# Variants of a minibinder against a TIR domain-containing protein

The target is a TIR domain-containing protein from Pseudomonadota.

Target sequence: MEQQKPIIFVSHAAVDSEVVNLFKNDVENSFLGLCQLFVSSNLDSLQGGKEWMQVIKDKLSDAVIFIGLLSPVALNRPWIYTEFGAGWIRGIPTISVCHSGLRKDQLPVPLSHFQALDLLDEMHLEHLYGQISTAIGCQKPQKNYASDINKYREITETNRRERAVRHWFAQIQQWNPEFSNIFQGKEVEVLVPAEVDHAFRQFTQDPEVIRLINFEPKGMAMGTRVGLQASIWLAKQGVEFSELKRIVESGPAS

Starting binder sequence: DEEKFVVFLQFLYQAFLLLELEGDEEGREEIKELMLELYNKFGPEFKDEEIRYIVDKIIEEVRK

Predicted starting complex, target first:
Amino acid sequence: MEQQKPIIFVSHAAVDSEVVNLFKNDVENSFLGLCQLFVSSNLDSLQGGKEWMQVIKDKLSDAVIFIGLLSPVALNRPWIYTEFGAGWIRGIPTISVCHSGLRKDQLPVPLSHFQALDLLDEMHLEHLYGQISTAIGCQKPQKNYASDINKYREITETNRRERAVRHWFAQIQQWNPEFSNIFQGKEVEVLVPAEVDHAFRQFTQDPEVIRLINFEPKGMAMGTRVGLQASIWLAKQGVEFSELKRIVESGPAS
Amino acid sequence: DEEKFVVFLQFLYQAFLLLELEGDEEGREEIKELMLELYNKFGPEFKDEEIRYIVDKIIEEVRK
């Protein structure tokens, strides 16, 4: 006999926490507190994965739905995939909800094999609420999803560029210690591991990113310092590169 | 169920690759141990030729 509220497990990248917390509040309020969203973030540089994984395993064991709130950044967080896998093997609904410019048709294997919804699509959001209603055993709330979507759109568009730029700059710097030479106006060759190539390519094609920094593809390499396979890119300053410098120098602690 | 297992293993493999890339040796080894444990428990009974090939390939890569 269960005595606790049904738990909805929500996985996301740490940089997406603002939209995720808004989503958590919207769902919990819409269902009048009949469910609880457990929100988990993957920290970009987390060491000691056993402790983090144990906490996630404990909370996921009680979940009735798994939701991955996915941005292009989220796709290269390793623990999001273990959380998806855990939801899958438990046989609970395992749903991708895409935001911040990520399209459903851009999900890599194995994520491409699952139901995927768009956070800014009214019919998709209504469908998601229906699945939640079924999982927790209550009537679907009647509400105007357009208002929620306007708030999600504002958040995901207002800071999307800065969050993505900070994230990818840090990752590229980690993989390529000489990457900071870009500040001296030099063109810098960088290696990007094949495992994250899908998400990185999306980042490089964003028109707002192109104004800050350009990445020209130069091919693939095998047996590299960053992995068995890596894509090769030539990075150079964009026309608004001074804005990139402001973004990465002003946003340290997240 | 063979299909369910293959998808689970694919998720773990993606996590393994990303952890290796990040240099998180502890996390990588934890996922590797889980993948090998699951393979040893369920792998010998796979009947689908395509599933067996995929699983064997993944496990081969993880053992490197």

Every structure and outcome here reflects a computed view of the interface, and none is a lab measurement.

## Along the binder's first helix

As a result of swapping binder Leu18 to Phe, predicted affinity decreases sharply. Leu18 lies against target Asn76, Pro78 and Tyr81, whereas the variant has no reliable docked position. A rigid aromatic ring is probably too bulky for this spot. The starting design remains the running best.

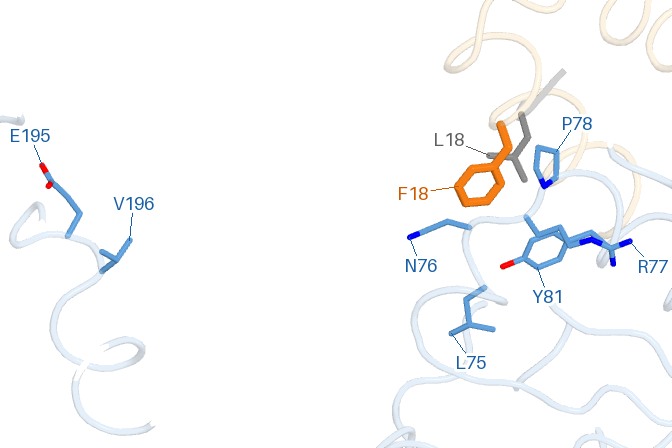
Leu18 to Phe near target Asn76, Pro78 and Tyr81, with the old side chain gray, the new one orange and target residues blue. Dashes in these pictures mark polar contacts in a single prediction; some don't hold up in repeat predictions, and the text doesn't count them.

The way I see it, swapping binder Lys4 to Asp and Glu22 to Asp is a loss for predicted binding. Asp4 keeps a main-chain hydrogen bond to target Trp88 but gives up lysine's packing against Trp88 and Ile89. Asp22 only grazes the target's Pro78, where Glu22 rested, and the binder shifts. Both side chains may be too short, though their effects cannot be separated. Neither swap is kept.

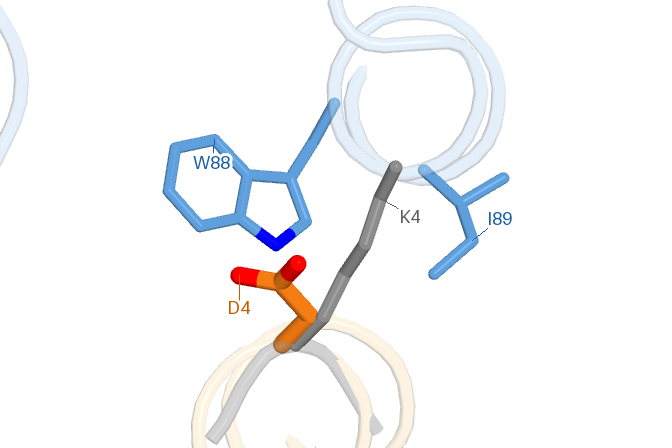
Lys4 to Asp beside target Trp88 and Ile89, with the old binder laid onto the new pose.

Change: binder Phe11 to Thr. Predicted effect on the binder's hold on the target: tighter. Threonine still meets target Tyr81, Gly85, Pro110 and Phe114, while losing Phe84 and Leu111. Elsewhere, binder Lys4 gains a hydrogen bond to the Trp88 backbone, Gln10 gains one to target His113, and Leu12 reaches target Thr82. My inference is that the smaller side chain lets the helix seat better. This variant becomes the running best.

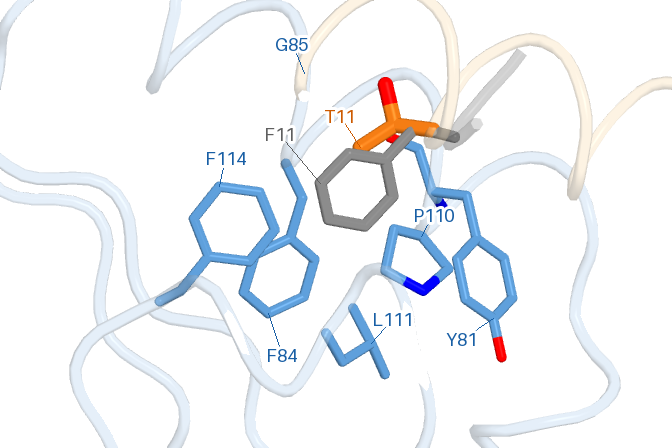
Phe11 to Thr among target Tyr81, Phe84, Gly85, Pro110, Leu111 and Phe114.

Swapping binder Phe8 to Pro and Leu18 to Val seems to hurt predicted binding badly. Phe8 covered target Gly85 and Ile89, and Leu18 the patch around Pro78, but now no convincing complex emerges. Proline tends to disrupt helices and valine has less reach than leucine, so either could be responsible. Both swaps are dropped.

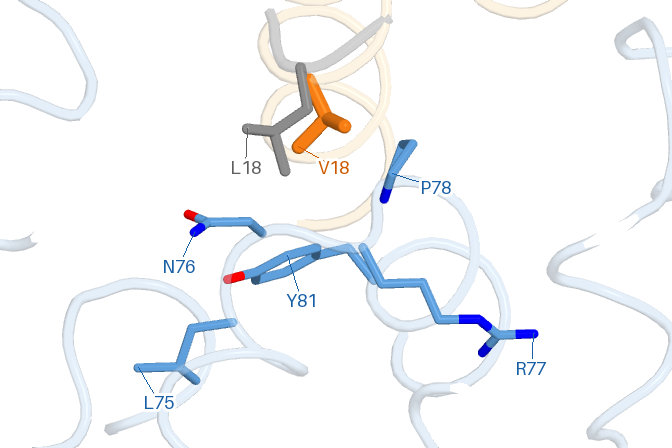
Leu18 to Val near target Asn76, Pro78 and Tyr81, with the variant laid onto the earlier pose.

## Around target Trp88 and Met53

As a result of swapping binder Lys4 to Leu, computed affinity falls steeply. Lysine lay along target Trp88 and Ile89 and hydrogen-bonded with Trp88; with leucine, the binder cannot be placed with confidence. A branched, purely hydrophobic side chain appears a poor substitute for a flexible one with a polar tip. Lys4 stays.

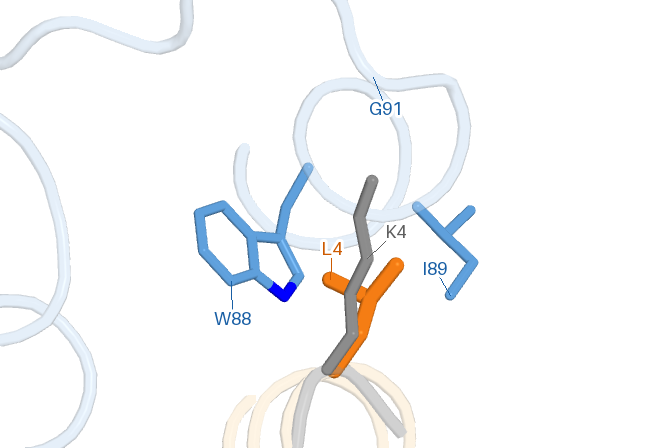
Lys4 to Leu by target Trp88, Ile89 and Gly91, with the variant laid onto the earlier pose.

To my eye, swapping binder Lys4 to Arg and Leu34 to Tyr is a non-event for predicted binding. Arginine reproduces lysine's contacts. On the second helix, Tyr34 leans on target Trp52 and Met53, where leucine only brushed Met53, but binder Leu12 loses target Thr82. These differences may offset each other. The running best is unchanged.

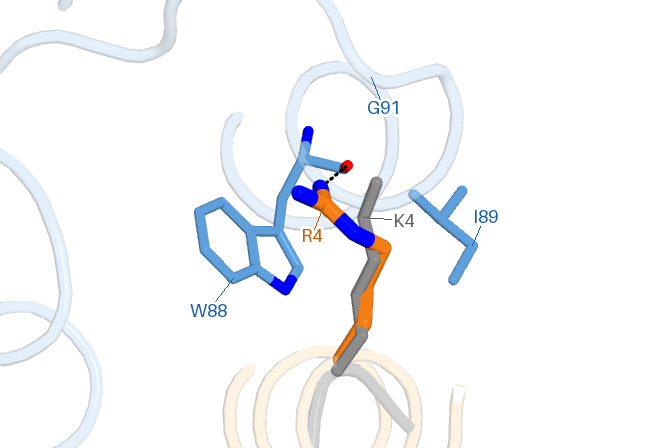
Lys4 to Arg beside target Trp88, Ile89 and Gly91.

Change: binder Phe8 to Ala, Glu30 to Ala and Ile31 to Val. Modelled effect on the binder's grip: tighter. Ala8 keeps target Ile89 but leaves Gly85. Ala30 trades target Lys50 for Met53 while staying on Gly49, and Val31 leaves target Trp79, only skimming Met53 and Thr82.

Nearby, binder Thr11 reaches target Phe84, Leu12 meets Gly85, and Gln14 hydrogen-bonds to the target's Glu195 backbone, although the bonds to His113 and the Trp88 backbone disappear. Less bulk may let the helices settle closer, but no single swap can be credited. All three enter the running best.

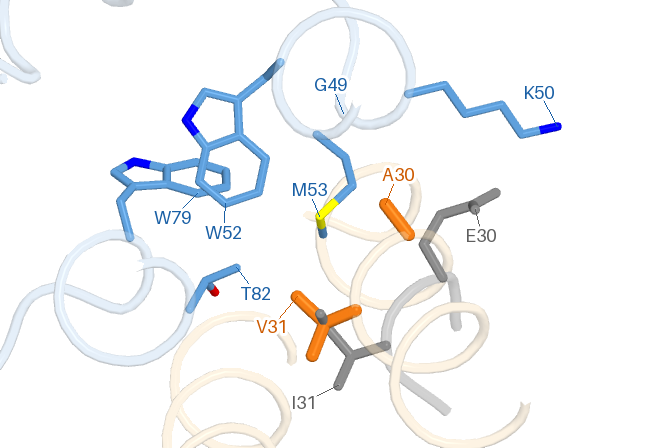
Glu30 to Ala and Ile31 to Val near target Gly49, Lys50, Met53, Trp79 and Thr82.

## The Pro78 patch and neighboring helices

Swapping binder Leu17 to Phe, Leu18 to Glu and Phe42 to Leu appears to do great harm to predicted binding. Leu17 touched target Glu195, Leu18 sat among Asn76, Pro78, Tyr81 and Glu195, and Phe42 scarcely reached Ile89. The variant finds no dependable arrangement. Glu18 is a plausible cause, since it puts a negative charge against rings and near another glutamate, but it is not tested alone. Nothing carries forward.

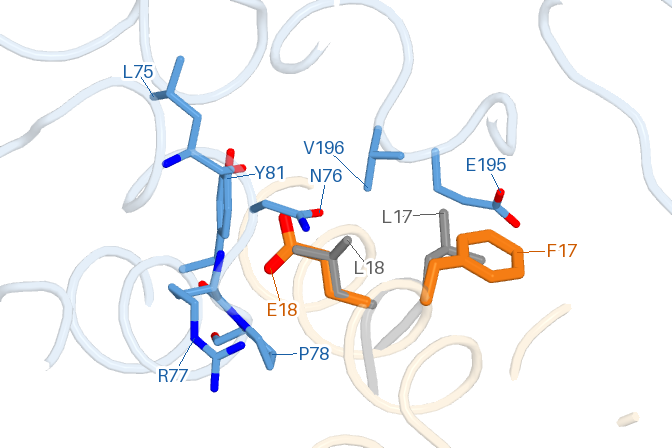
Leu18 to Glu and Leu17 to Phe near target Asn76, Pro78, Tyr81 and Glu195, with the variant laid onto the earlier pose.

As a result of swapping binder Lys4 to Arg and Leu19 to Phe, predicted affinity increases. Arg4 restores the hydrogen bond to the target's Trp88 backbone. Phe19 contacts target Pro78 and Trp79 as leucine did, and its flat ring may suit those rings better. Arg4 brought no net gain when paired with Tyr34 in an earlier design, so the credit remains uncertain. Both swaps join the running best.

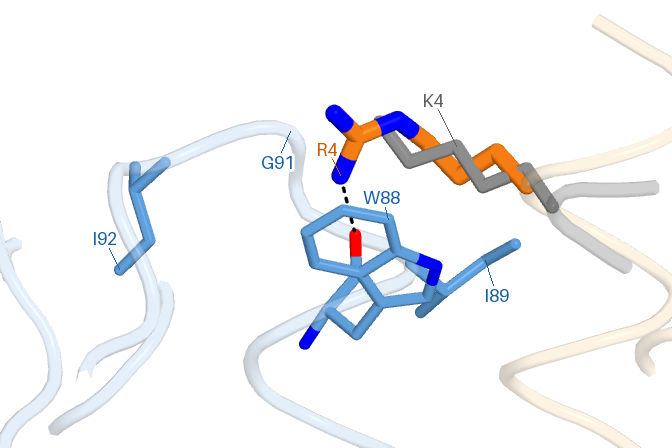
Lys4 to Arg near target Trp88, Ile89, Gly91 and Ile92.

As I read it, swapping binder Glu33 to Asp and Leu34 to Phe makes no real difference to computed binding. Position 33 is marginally in touch with target Lys50 either way. Phe34 extends leucine's contact with target Met53 to Lys57 and Ala86. As with tyrosine, this site seems to have room for a ring without rewarding it. Neither swap is adopted.

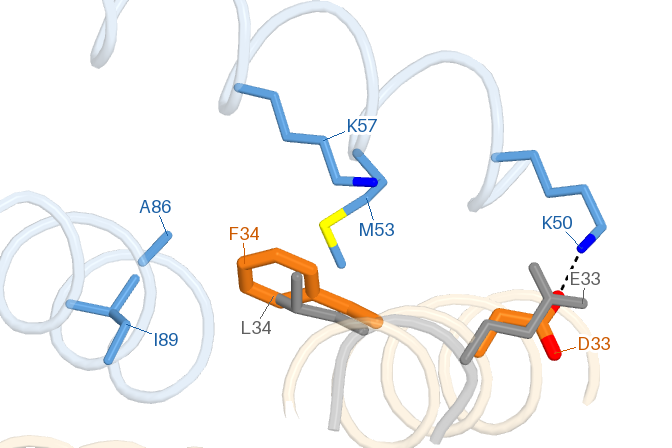
Leu34 to Phe and Glu33 to Asp near target Lys50, Met53, Lys57 and Ala86.

Change: binder Arg4 to Lys, Val7 to Ala and Gln10 to Ala. Predicted effect on the binder's hold: much looser. Lys4 lacks the bond to the target's Trp88 backbone. Ala7 retains target His113 but loses Trp88 and Phe114, while Ala10 rests on Pro110, which glutamine hardly reached. Because lysine served in earlier designs, I suspect the missing valine packing, though the swaps are not isolated. The running best stands.

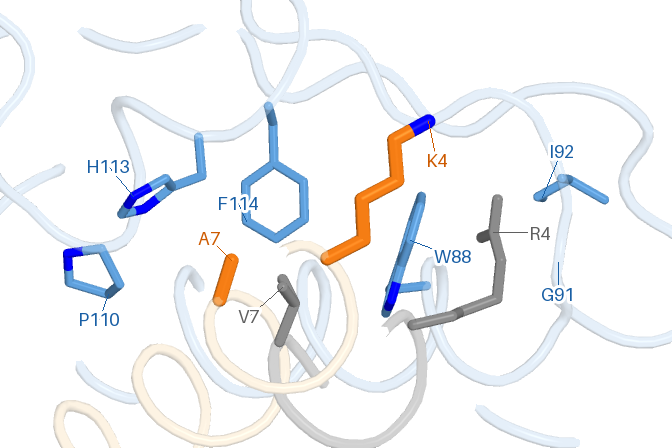
Val7 to Ala and Arg4 to Lys near target Trp88, His113 and Phe114.

The binder swaps Arg4 to Val, Leu12 to Asn and Phe19 to Ser seem to hurt severely in the prediction. The original residues engaged target Trp88, the Thr82 and Gly85 surface, and Pro78 and Trp79, respectively. No credible complex remains. Valine lacks a polar tip, while asparagine and serine remove hydrophobic packing, so the damage may be spread along the helix. All are discarded.

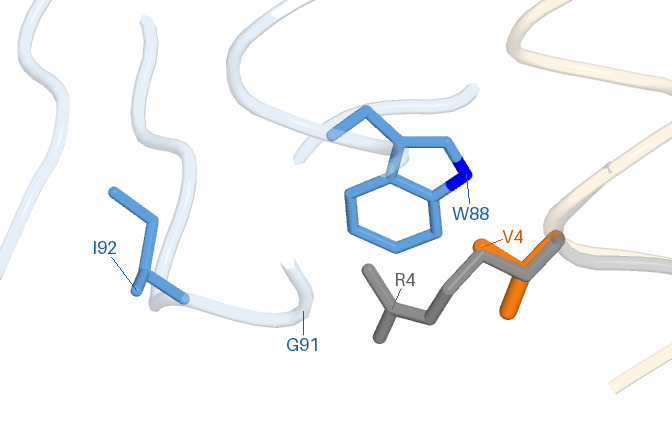
Arg4 to Val by target Trp88, Gly91 and Ile92, with the variant laid onto the earlier pose.

## Facing target Tyr81 and Trp88

As a result of swapping binder Ala15 to Val, Leu21 to Trp and Leu38 to Phe, expected affinity drops greatly. Ala15 nestled against target Tyr81 and Thr82, Leu21 against Pro193, and Leu38 against Ile89. The variant has no trustworthy binding position. Every swap adds bulk, so crowding is likely, but its location is unresolved. None is retained.

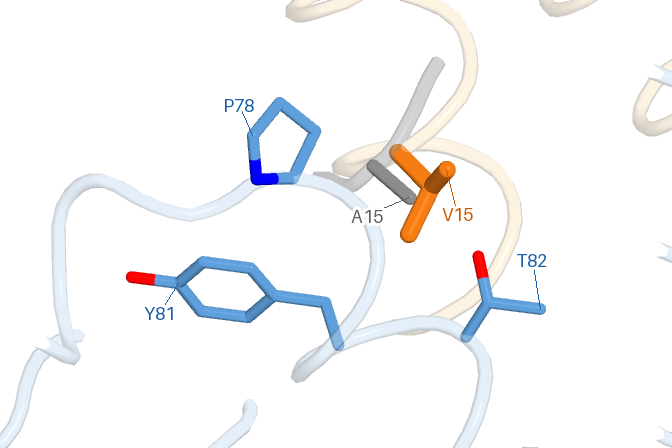
Ala15 to Val beside target Pro78, Tyr81 and Thr82.

The way I see it, swapping binder Arg4 to Glu leaves predicted binding about where it was. Glutamate keeps the packing and the main-chain hydrogen bond to target Trp88, losing the bond to that residue's backbone. This suggests that neither positive charge nor the lost bond is essential. A fairly long, polar side chain appears sufficient. Arg4 stays in the running best.

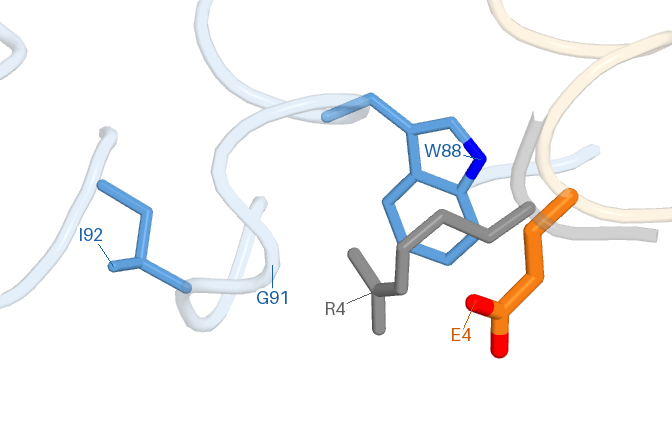
Arg4 to Glu near target Trp88, Gly91 and Ile92.

Change: binder Arg4 to Lys, Thr11 to Phe and Val31 to Ile. Computed effect on the binder's hold: far looser. Lys4 gains target Ile89 but loses the bond to the Trp88 backbone, Phe11 adds Leu111, and Ile31 presses on Thr82. Meanwhile, binder Phe5, Leu12 and Ala15 lose target Ile89, Gly85 and Tyr81, respectively. Phe11 may prop the helix away, which fits the earlier gain from threonine alone, though the other swaps could contribute. The variant is set aside.

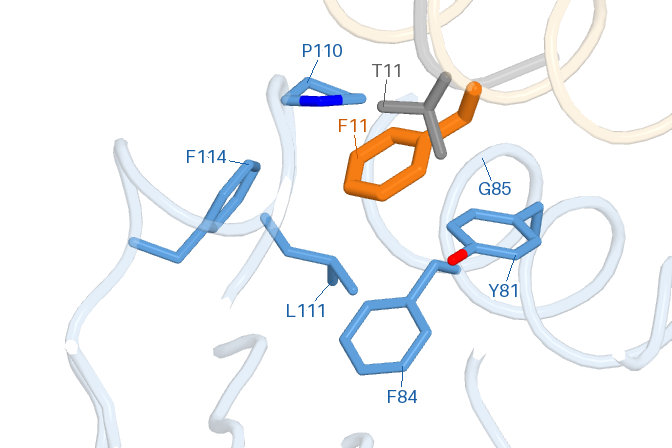
Thr11 to Phe among target Tyr81, Phe84, Gly85, Pro110, Leu111 and Phe114.

## What the target asks of a binder

The overall best design carries Arg4, Ala8, Thr11, Phe19, Ala30 and Val31 in place of the starting residues. It is predicted to bind far better than the start, with a confidently modelled interface.

Final binder sequence: DEERFVVALQTLYQAFLLFELEGDEEGREAVKELMLELYNKFGPEFKDEEIRYIVDKIIEEVRK

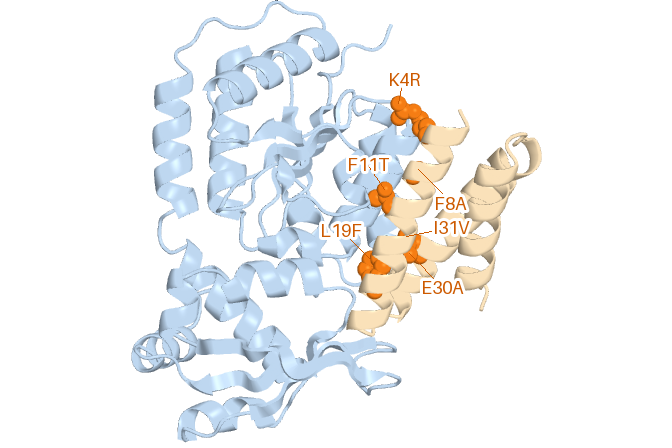
The final complex, with the target pale blue, the binder pale orange and side chains that differ from the start as orange spheres.

The predictions favor a first helix lying closely along the target surface from Pro78 to Ile89. Binder position 4 suits a long polar side chain beside target Trp88, with Val7 packing alongside. Position 11 prefers compact threonine to phenylalanine, and Leu18 fits the target's Asn76, Pro78 and Tyr81 patch, where phenylalanine fares badly.

Evidence from combined swaps also favors small residues at binder positions 8, 15, 30 and 31, hydrophobic Leu12, and Phe19 against target Pro78 and Trp79. On the second helix, position 34 tolerates leucine or an aromatic ring near target Met53, and Glu37 forms an untested salt bridge with target Lys57.

The predictions argue against branched hydrophobic residues at position 4 and extra bulk at 11 or 18. Less directly, they discourage proline in the first helix and polar replacements at 12, 18 or 19. Overall, they favor a close fit of the whole helix over extra contacts from any one large side chain.